# A helical minibinder against a Thioalkalivibrio FkbM methyltransferase domain protein

We begin with a minibinder of 68 residues, two helices joined by a loop. It lies along a helical stretch near the C-terminus of its target, a methyltransferase FkbM domain-containing protein from Thioalkalivibrio. Every structure and outcome here is a computed prediction, and real binding may differ.

The target sequence: MALNRAFYLRATATGHRFDHVAEVGVYHPETSNVHDFILDGIRATLVEPEPASVELIRAYFQGRSNVELHACALCDFDGEVKLLYRGSSTHVATLDSSPALVNDGSGRDEAQAFTAPCTRFSTIDDGSIDLLSVDTEGSEWFVLKHMTSRPTIISVETHGGAYTNPYLREIRHWMERNGYTIWYKDRSDSVYVRRGEIAVTPLDRLRVWGMDARIRAGALAKRMKQWIRGGAGARSGRGREAG

The starting binder: MTPVEREREEIKQEAREELDAFIEEIENLGLPDAPELIAYAKSIFDNKVAQVNPIVDAFLAALEELAS

The predicted pose of the binder on its target:
């Protein structure tokens, strides 16, 4: 997808050297945010719990010595976790909010359940990761919470349509506490850089402000449409407040 | 004022405060491109207001139609 190349292009344009990249929530290897770093021969740590996706990733990067794949989920504990899979969206079954559930409104009829091993990110993260992309469809906080590395660049899925990451407050607080500042946003991801390692210009800040305005307006429009739909149903049942 | 009208005014006020804080910061930094950055910030503010108004107006119009 073109958006994955934008992350690579912006990161490399900084002139910063990346020696170890990681992606948590890979899904399809061709659209990985770290795909082009891998093709450049840079060390990569990939984490993906879904079995069919794991097989695709292994086949796609077969013969590359710079790729390490962990077939697991990242959680607060070691053990197993039940996950729900719906196409490109895999999330922890106990979450009641994810981009697919919030944006699509689809029921569970199309979801597939599976069990995967899980561990804390600290078990995998050796402290050397300098660029990270996280897209775990609602559980991104648990990746950051247990991370020992302090990457120069972190991309995290935080929004999309009406969706807001259920741990956005924790993510923002963690970023602030650990010396990160927002660099840019797109339709779904917030990309942070470590203060002092990559400069965030006033123009960058304006572009983030403009994108935040668009995100907020879109969310407002969806809330208003949903309210009218519910009000129309209430009117037909005469459930409206007398007035 | 309806709740949605109040929310619109809160969004506008917050945006104005953000704009004023940005302008103050840019003026304090003394950047050579400060006039261009301030003009762009003002256009973002104007666009934010322009985006919110029709959403709220459409919502209020829909409420009026449901009441009839």
């Amino acid at each position: 997808m073109a958006l994955n190349r934008a992350f690579y292009l912006r990161a490399t344009a900084t002139g910063h050297r990346f020696d170890h990249v990681a992606e948590v929530g890979v899904y399809h290897p061709e659209t990985s945010n770290v795909h082009d770093f891998i093709l450049d021969g840079i060390r990569a740590t990939l984490v993906e719990p879904e079995p069919a996706s794991v097989e695709l990733i292994r086949a796609y990067f077969q013969g590359r010595s710079n790729v390490e794949l962990h077939a697991c989920a990242l959680c607060d504990f070691d053990g197993e976790v039940k996950l729900l899979y719906r196409g490109s969206s895999t999330h922890v079954a106990t979450l009641d909010s994810s981009p697919a559930l919030v944006n699509d409104g689809s029921g569970r009829d199309e979801a597939q359940a599976f069990t995967a091993p899980c561990t804390r990110f600290s078990t995998i993260d050796d402290g050397s990761i300098d660029l990270l992309s996280v897209d775990t469809e609602g559980s991104e906080w648990f990746v950051l919470k247990h991370m020992t590395s302090r990457p120069t660049i972190i991309s995290v899925e935080t929004h999309g349509g009406a969706y807001t990451n259920p741990y956005l407050r924790e993510i923002r607080h963690w970023m602030e506490r650990n010396g990160y500042t927002i660099w840019y946003k797109d339709r779904s991801d917030s990309v942070y850089v470590r203060r002092g390692e990559i400069a965030v210009t006033p123009l960058d800040r304006l572009r983030v402000w403009g994108m935040d305005a668009r995100i907020r307006a879109g969310a407002l429009a969806k809330r208003m449409k949903q309210w009218i739909r519910g009000g129309a149903g209430a009117r037909s049942g005469r459930g409206r407040e007398a007035g | 004022m309806t709740p949605v009208e109040r929310e619109r005014e809160e969004i506008k006020q917050e945006a104005r405060e953000e704009l004023d804080a940005f302008i103050e910061e840019i003026e304090n930094l003394g950047l050579p491109d400060a006039p261009e950055l301030i003009a762009y910030a003002k256009s973002i503010f104007d666009n934010k207001v322009a985006q919110v108004n029709p959403i709220v107006d459409a919502f209020l119009a829909a409420l009026e139609e449901l009441a009839s």

Residues numbered up to 68 are the binder's, and those in the two hundreds are the target's. The binder's loop end sits near P202, L203 and L206. Its first helix covers W209, while E25, E14 and E7 form salt bridges with R205, R216 and R223. Its second helix lays Y40, I44, I55, F59 and L63 along a nonpolar stripe running from L203, past A217, to W227 and I228.

## Along both helices

Round one tries F22V/I55V/L63K. F22 rests on R205 and L206, I55 sits among A217, L220 and A221, and L63 leans on W227. Predicted binding is much weaker, and the starting design remains the running best. The variant cannot be placed reliably on the target. Shrinking two nonpolar side chains and charging a third plausibly erodes packing all along the interface.

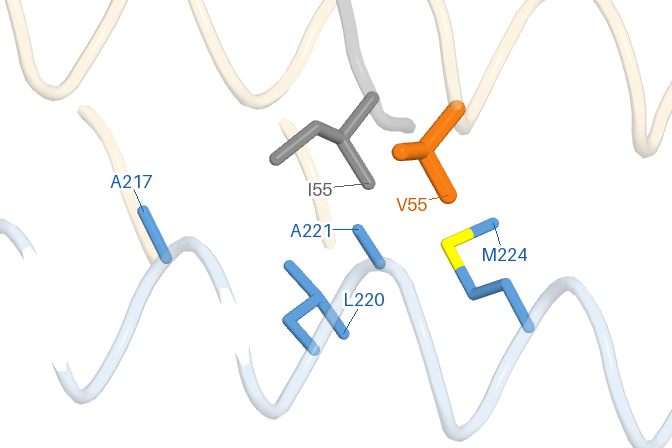
I55V near A217, L220, A221 and M224, with the old side chain gray, the new one orange and target residues blue. Dashes in these pictures mark polar contacts in a single prediction; the discussion ignores those that don't recur across predictions.

In round two we have E14Y/A41Y. E14 pairs with R216, and A41 just grazes L206 and W209. The calculation strongly disfavors the pair and gives no dependable binding geometry. Tyrosine cannot keep the salt bridge, and a ring at 41 may be too large for the space, but we cannot separate these effects.

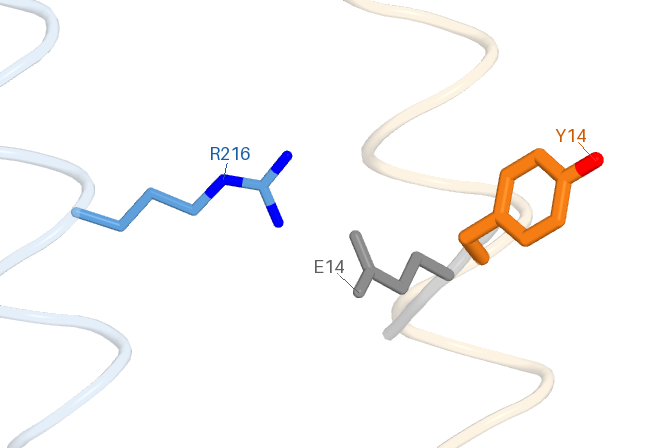
E14Y beside the target's R216.

Round three brings F22W/S68R. F22 lies against R205 and L206, while S68, at the binder's tip, has no lasting partner. Predicted binding is improved, making this the running best. W22 keeps both contacts and reaches W209. Nearby, L31 takes over P202 from I26 and L37, Y40 gains R207, and I44 gains G210. R68 makes no stable contact, so the broader ring is the likelier explanation, though it is not tested alone.

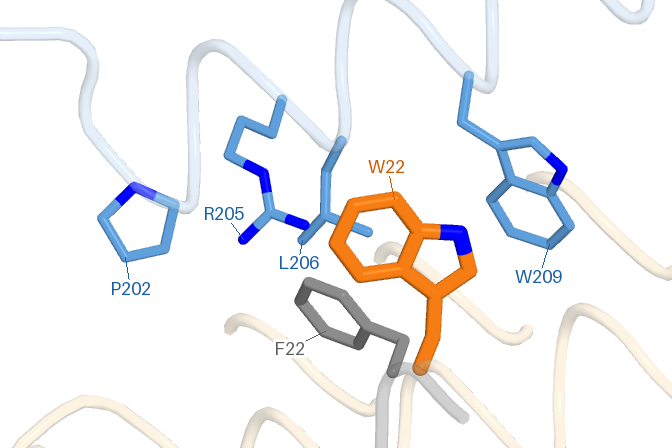
F22W with the target's P202, R205, L206 and W209.

Round four is A15T/I55L. A15 brushes W209, and I55 fits against A217, L220 and A221. Predicted affinity falls sharply, so both mutations are dropped. With no trustworthy complex to inspect, we can only suggest that threonine crowds W209, or that leucine's different branching fits poorly over the target's alanines.

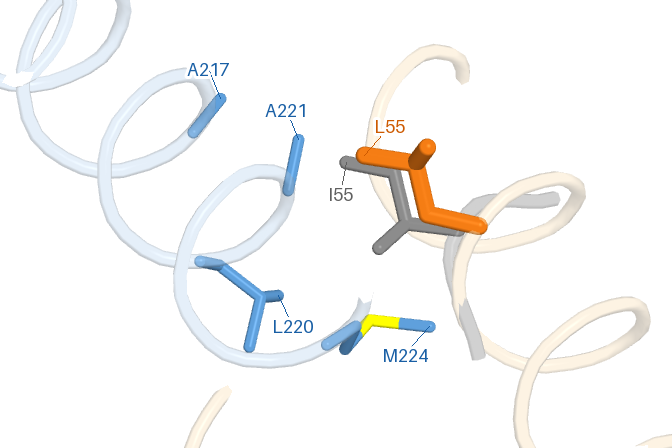
I55L among the target's A217, L220, A221 and M224.

## The loop end and the surroundings of W209

For round five, consider E18A/L31K/Y40D. E18 lies against W209 and hydrogen bonds to it, L31 covers P202, and Y40 spans L203, L206 and R207. The modelled interface deteriorates badly, and the set is discarded. No convincing arrangement emerges. A likely cost is putting two charges on a largely nonpolar patch, where they would shed water for little return.

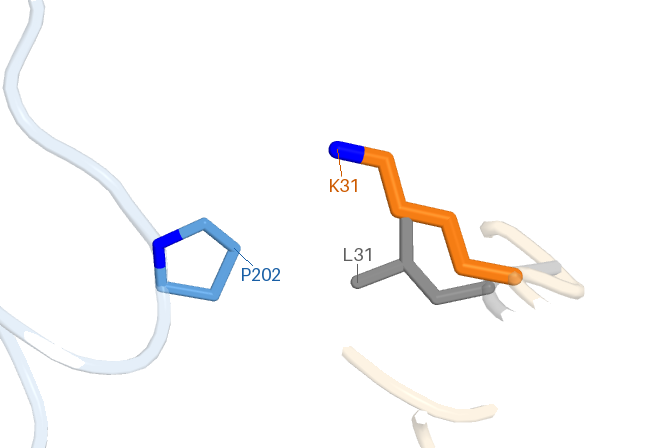
L31K next to the target's P202.

Round six combines W22H/P32G/Y40F. W22 touches R205, L206 and W209, Y40 touches L203, L206 and R207, and P32 has no regular partner. Predicted affinity rises, and all three mutations go forward. H22 holds L206 and W209, F40 keeps the tyrosine's contacts, and A41 settles onto L206. Losing the hydroxyl may suit those leucines, and glycine may relax the loop, but the individual contributions are unresolved.

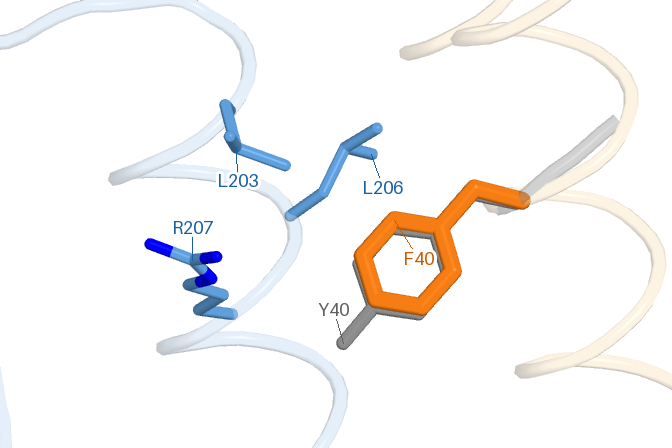
Y40F against the target's L203, L206 and R207.

Round seven takes us to E14D/L19W. E14 bridges to R216, and L19 presses on W209. Predicted binding is greatly reduced, leaving the running best in place. The binder finds no well-defined position. Perhaps the new tryptophan collides with W209, or the shorter acid reaches R216 poorly.

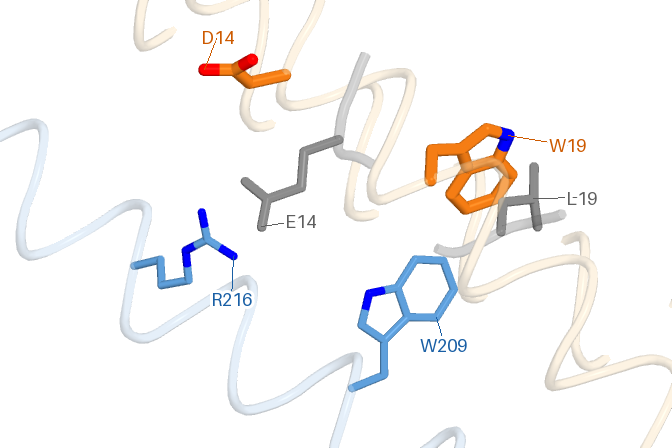
E14D/L19W with the target's W209 and R216.

## The patch around M224

Round eight introduces F59H/E64K. F59 nestles among M224, W227 and I228, whereas E64 makes no persistent contact. Predicted binding is essentially unchanged, and the pair is not kept. H59 meets the same residues and K64 stays free, suggesting that a more polar ring can fill this site.

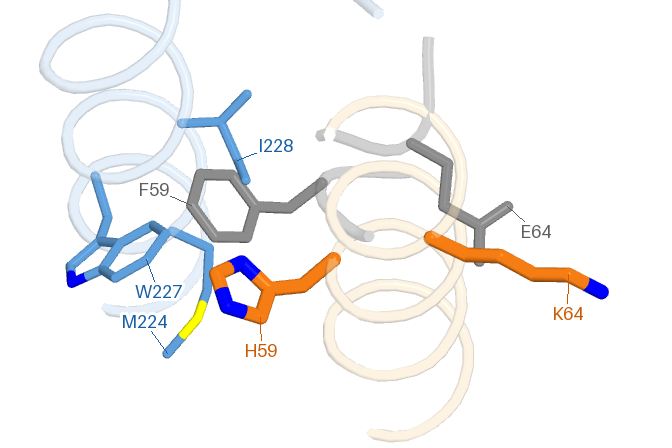
F59H/E64K, with the target's M224, W227 and I228.

In round nine the mutations are P54A/V56F, at positions that do not consistently touch the target. The modelled interface improves, giving us a new running best. F56 reaches L220 and M224, and L66 gains G231, although the bridge from E14 to R216 disappears. The ring probably buries extra nonpolar surface. A54 still has no partner, but replacing proline restores a backbone hydrogen bond donor and may steady the helix. Either or both could matter.

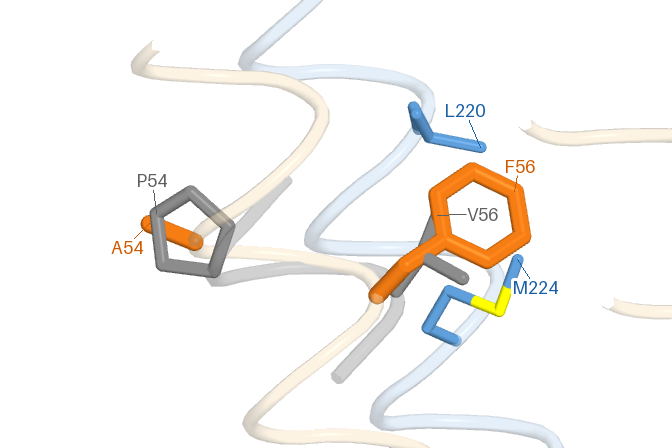
P54A/V56F, with the target's L220 and M224.

## The flanks of the nonpolar stripe

Round ten tests E18N/L37I. By now E18 pairs with R216 as well as touching and hydrogen bonding to W209, and L37 contacts L203 and L206. Predicted binding is weaker, so neither mutation stays. N18 touches W209 without either polar interaction, and I37 only skims L206. L66 loses G231, while E14 regains R216, H22 meets R205 and L29 meets P202. Apparently those gains do not make up for the losses.

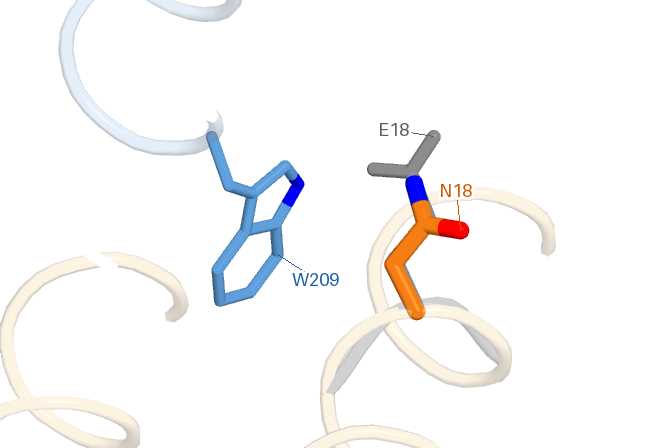
E18N beside the target's W209.

With round eleven comes L31I/F56L. L31 sits on P202, and F56 on L220 and M224. Predicted affinity holds about level, and the running best stands. L56 keeps both partners, so leucine seems an adequate substitute. I31 draws back from P202 as L29 moves in, perhaps compensating. At the tail, L66 loses G231, and R68 loses a backbone hydrogen bond it has acquired with R235.

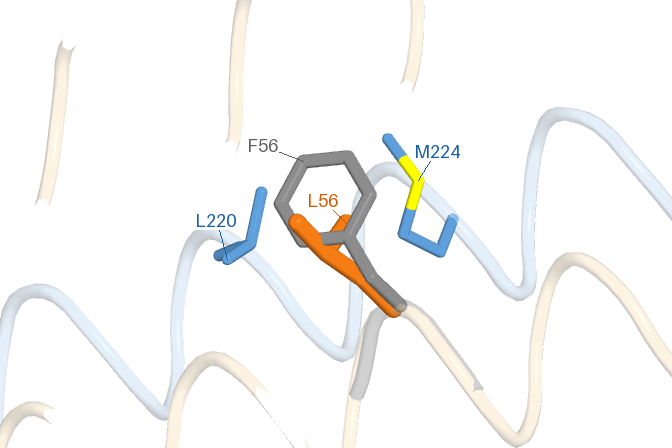
F56L against the target's L220 and M224.

Round twelve pairs A15V/E18Q. A15 lightly touches W209, and E18 engages W209 and R216. This variant is heavily disfavored by the calculation and set aside. V15 remains a glancing contact, and Q18 keeps its hold on W209 but loses the salt bridge. Far away, L63 leaves I228, and L66 leaves G231 and A232. Extra bulk at 15 might tilt the binder, though the local contacts do not explain so large a change.

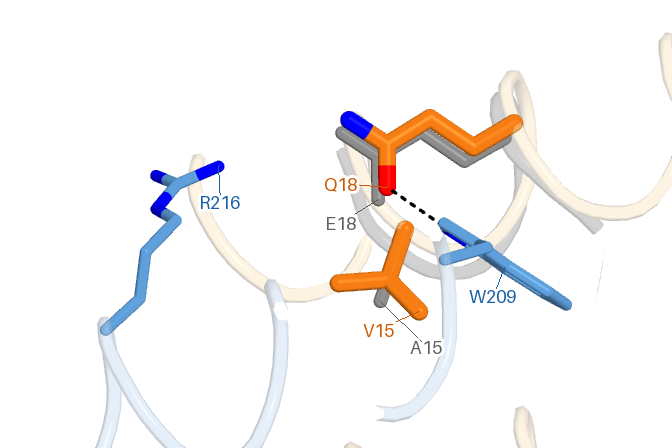
A15V/E18Q near the target's W209 and R216.

## The centre of the second helix

Round thirteen tries I44R/F59M. I44 is tucked against L206, W209 and G210, and F59 against M224, W227 and I228. Predicted affinity falls steeply, and we keep the running best. There is no credible placement to examine. Burying arginine's charge in a nonpolar hollow is a plausible cause, although losing the ring at 59 may contribute.

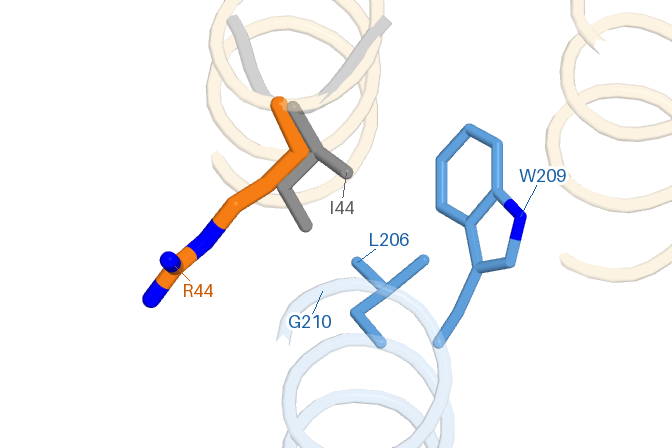
I44R with the target's L206, W209 and G210.

Round fourteen gives us E18M/K48M. E18 contacts W209 and R216, and K48 lies over A213. The calculation shows no real preference, so the pair is not adopted. Both methionines touch W209, M48 retains A213, and H22 picks up R205. The polar interactions of E18 thus look replaceable, possibly because added packing, or removing a positive charge near R216, offsets their loss.

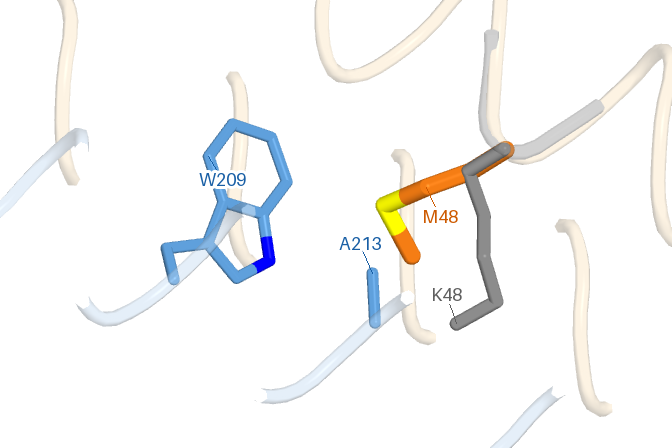
K48M beside the target's W209 and A213.

In round fifteen we see I44L/Q51L. I44 meets L206, W209 and G210, and Q51 meets A217. Predicted binding stays about the same, as does the running best. Each leucine inherits its predecessor's contacts, while R68's backbone bond to R235 is lost. Both sites appear to tolerate a nonpolar side chain of similar size.

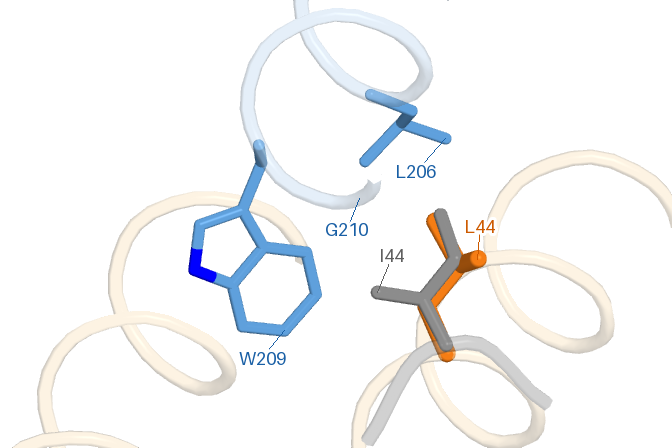
I44L among the target's L206, W209 and G210.

## Toward W227 and back to P202

Round sixteen combines I55F/F56V/F59M. I55 covers A217, L220 and A221, F56 covers L220 and M224, and F59 covers M224, W227 and I228. The modelled interface deteriorates severely, and none is retained. F55 trades A217 for M224, V56 loses L220, and M59 loses W227. L63 also releases I228, and L66 releases G231 and A232. A bulky ring at 55 may prop the helix away just as its neighbours supply less packing.

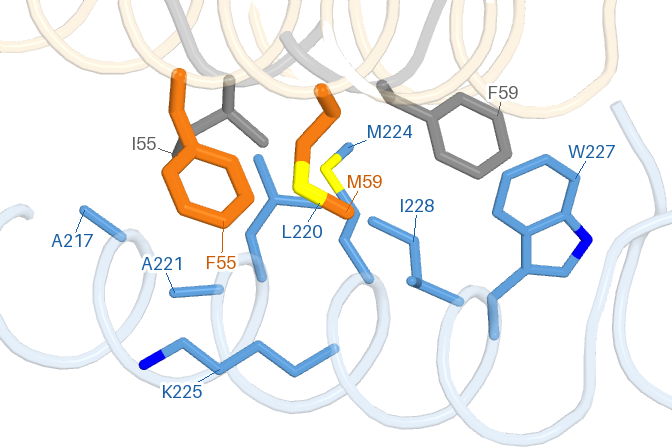
I55F/F59M along the target's A217, L220, A221, M224, W227 and I228.

Round seventeen is E7M/I11L/L37W. E7 forms a salt bridge with R223, I11 grazes L220, and L37 rests on L203 and L206. Predicted binding is reduced, so the running best holds. M7 and L11 only brush L220, and W37 exchanges L206 for P202. H22 gains R205 and L29 replaces L31 on P202, while F56 loses L220 and L66 loses G231. The missing salt bridge and a shift around the tryptophan are both reasonable suspects.

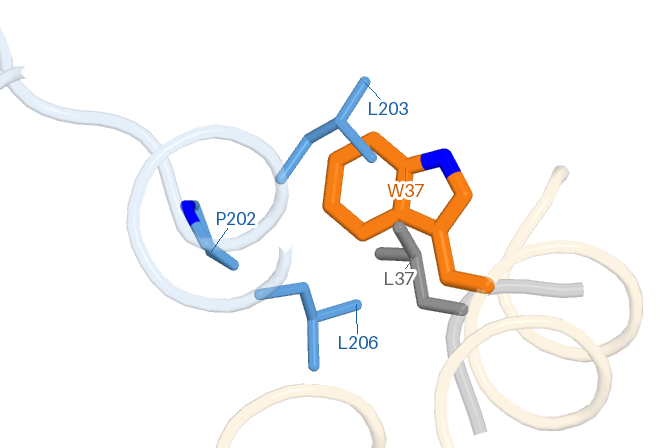
L37W near the target's P202, L203 and L206.

## The whole interface

The best design overall comes from round nine: MTPVEREREEIKQEAREELDAHIEEIENLGLGDAPELIAFAKSIFDNKVAQVNAIFDAFLAALEELAR

It carries F22H/P32G/Y40F/P54A/V56F/S68R relative to the start. Its predicted binding is far stronger, and its interface is modelled with confidence.

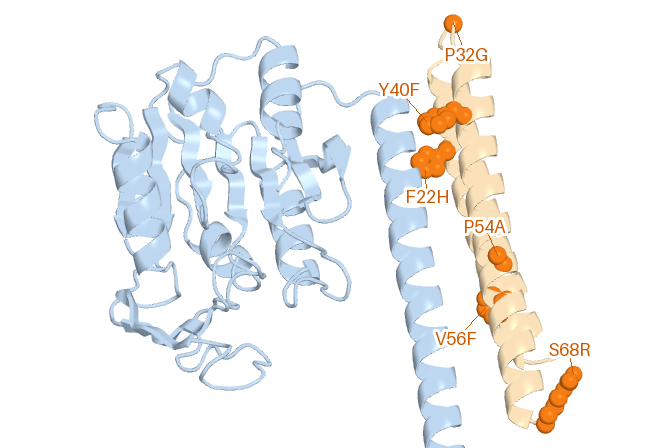
The whole final complex, with the target pale blue, the binder pale orange and side chains that differ from the start as orange spheres.

So what does this target want? The predictions favor continuous nonpolar coverage from P202 to A232. At the loop end, that means leucines at 31 and 37 and rings at 22 and 40. In the middle, they favor L19 against W209, isoleucine or leucine at 44, and isoleucine at 55. Around M224 and W227, they favor phenylalanine or leucine at 56 with alanine at 54, a ring at 59, and leucines at 63 and 66. Glutamates at 7, 18 and 25 meet the flanking arginines, although methionine serves at 18 alongside M48, and the bridge from E14 appears dispensable.

The calculation disfavors variants that put charge at 31, 40, 44 or 63, add bulk at 15, 19 or 41, or replace L37 or I55. Because these mutations all arrive with others, each warning is an inference. Taken together, the predictions favor a snug nonpolar face, with small residues where the helices approach W209 and charges kept to the edges.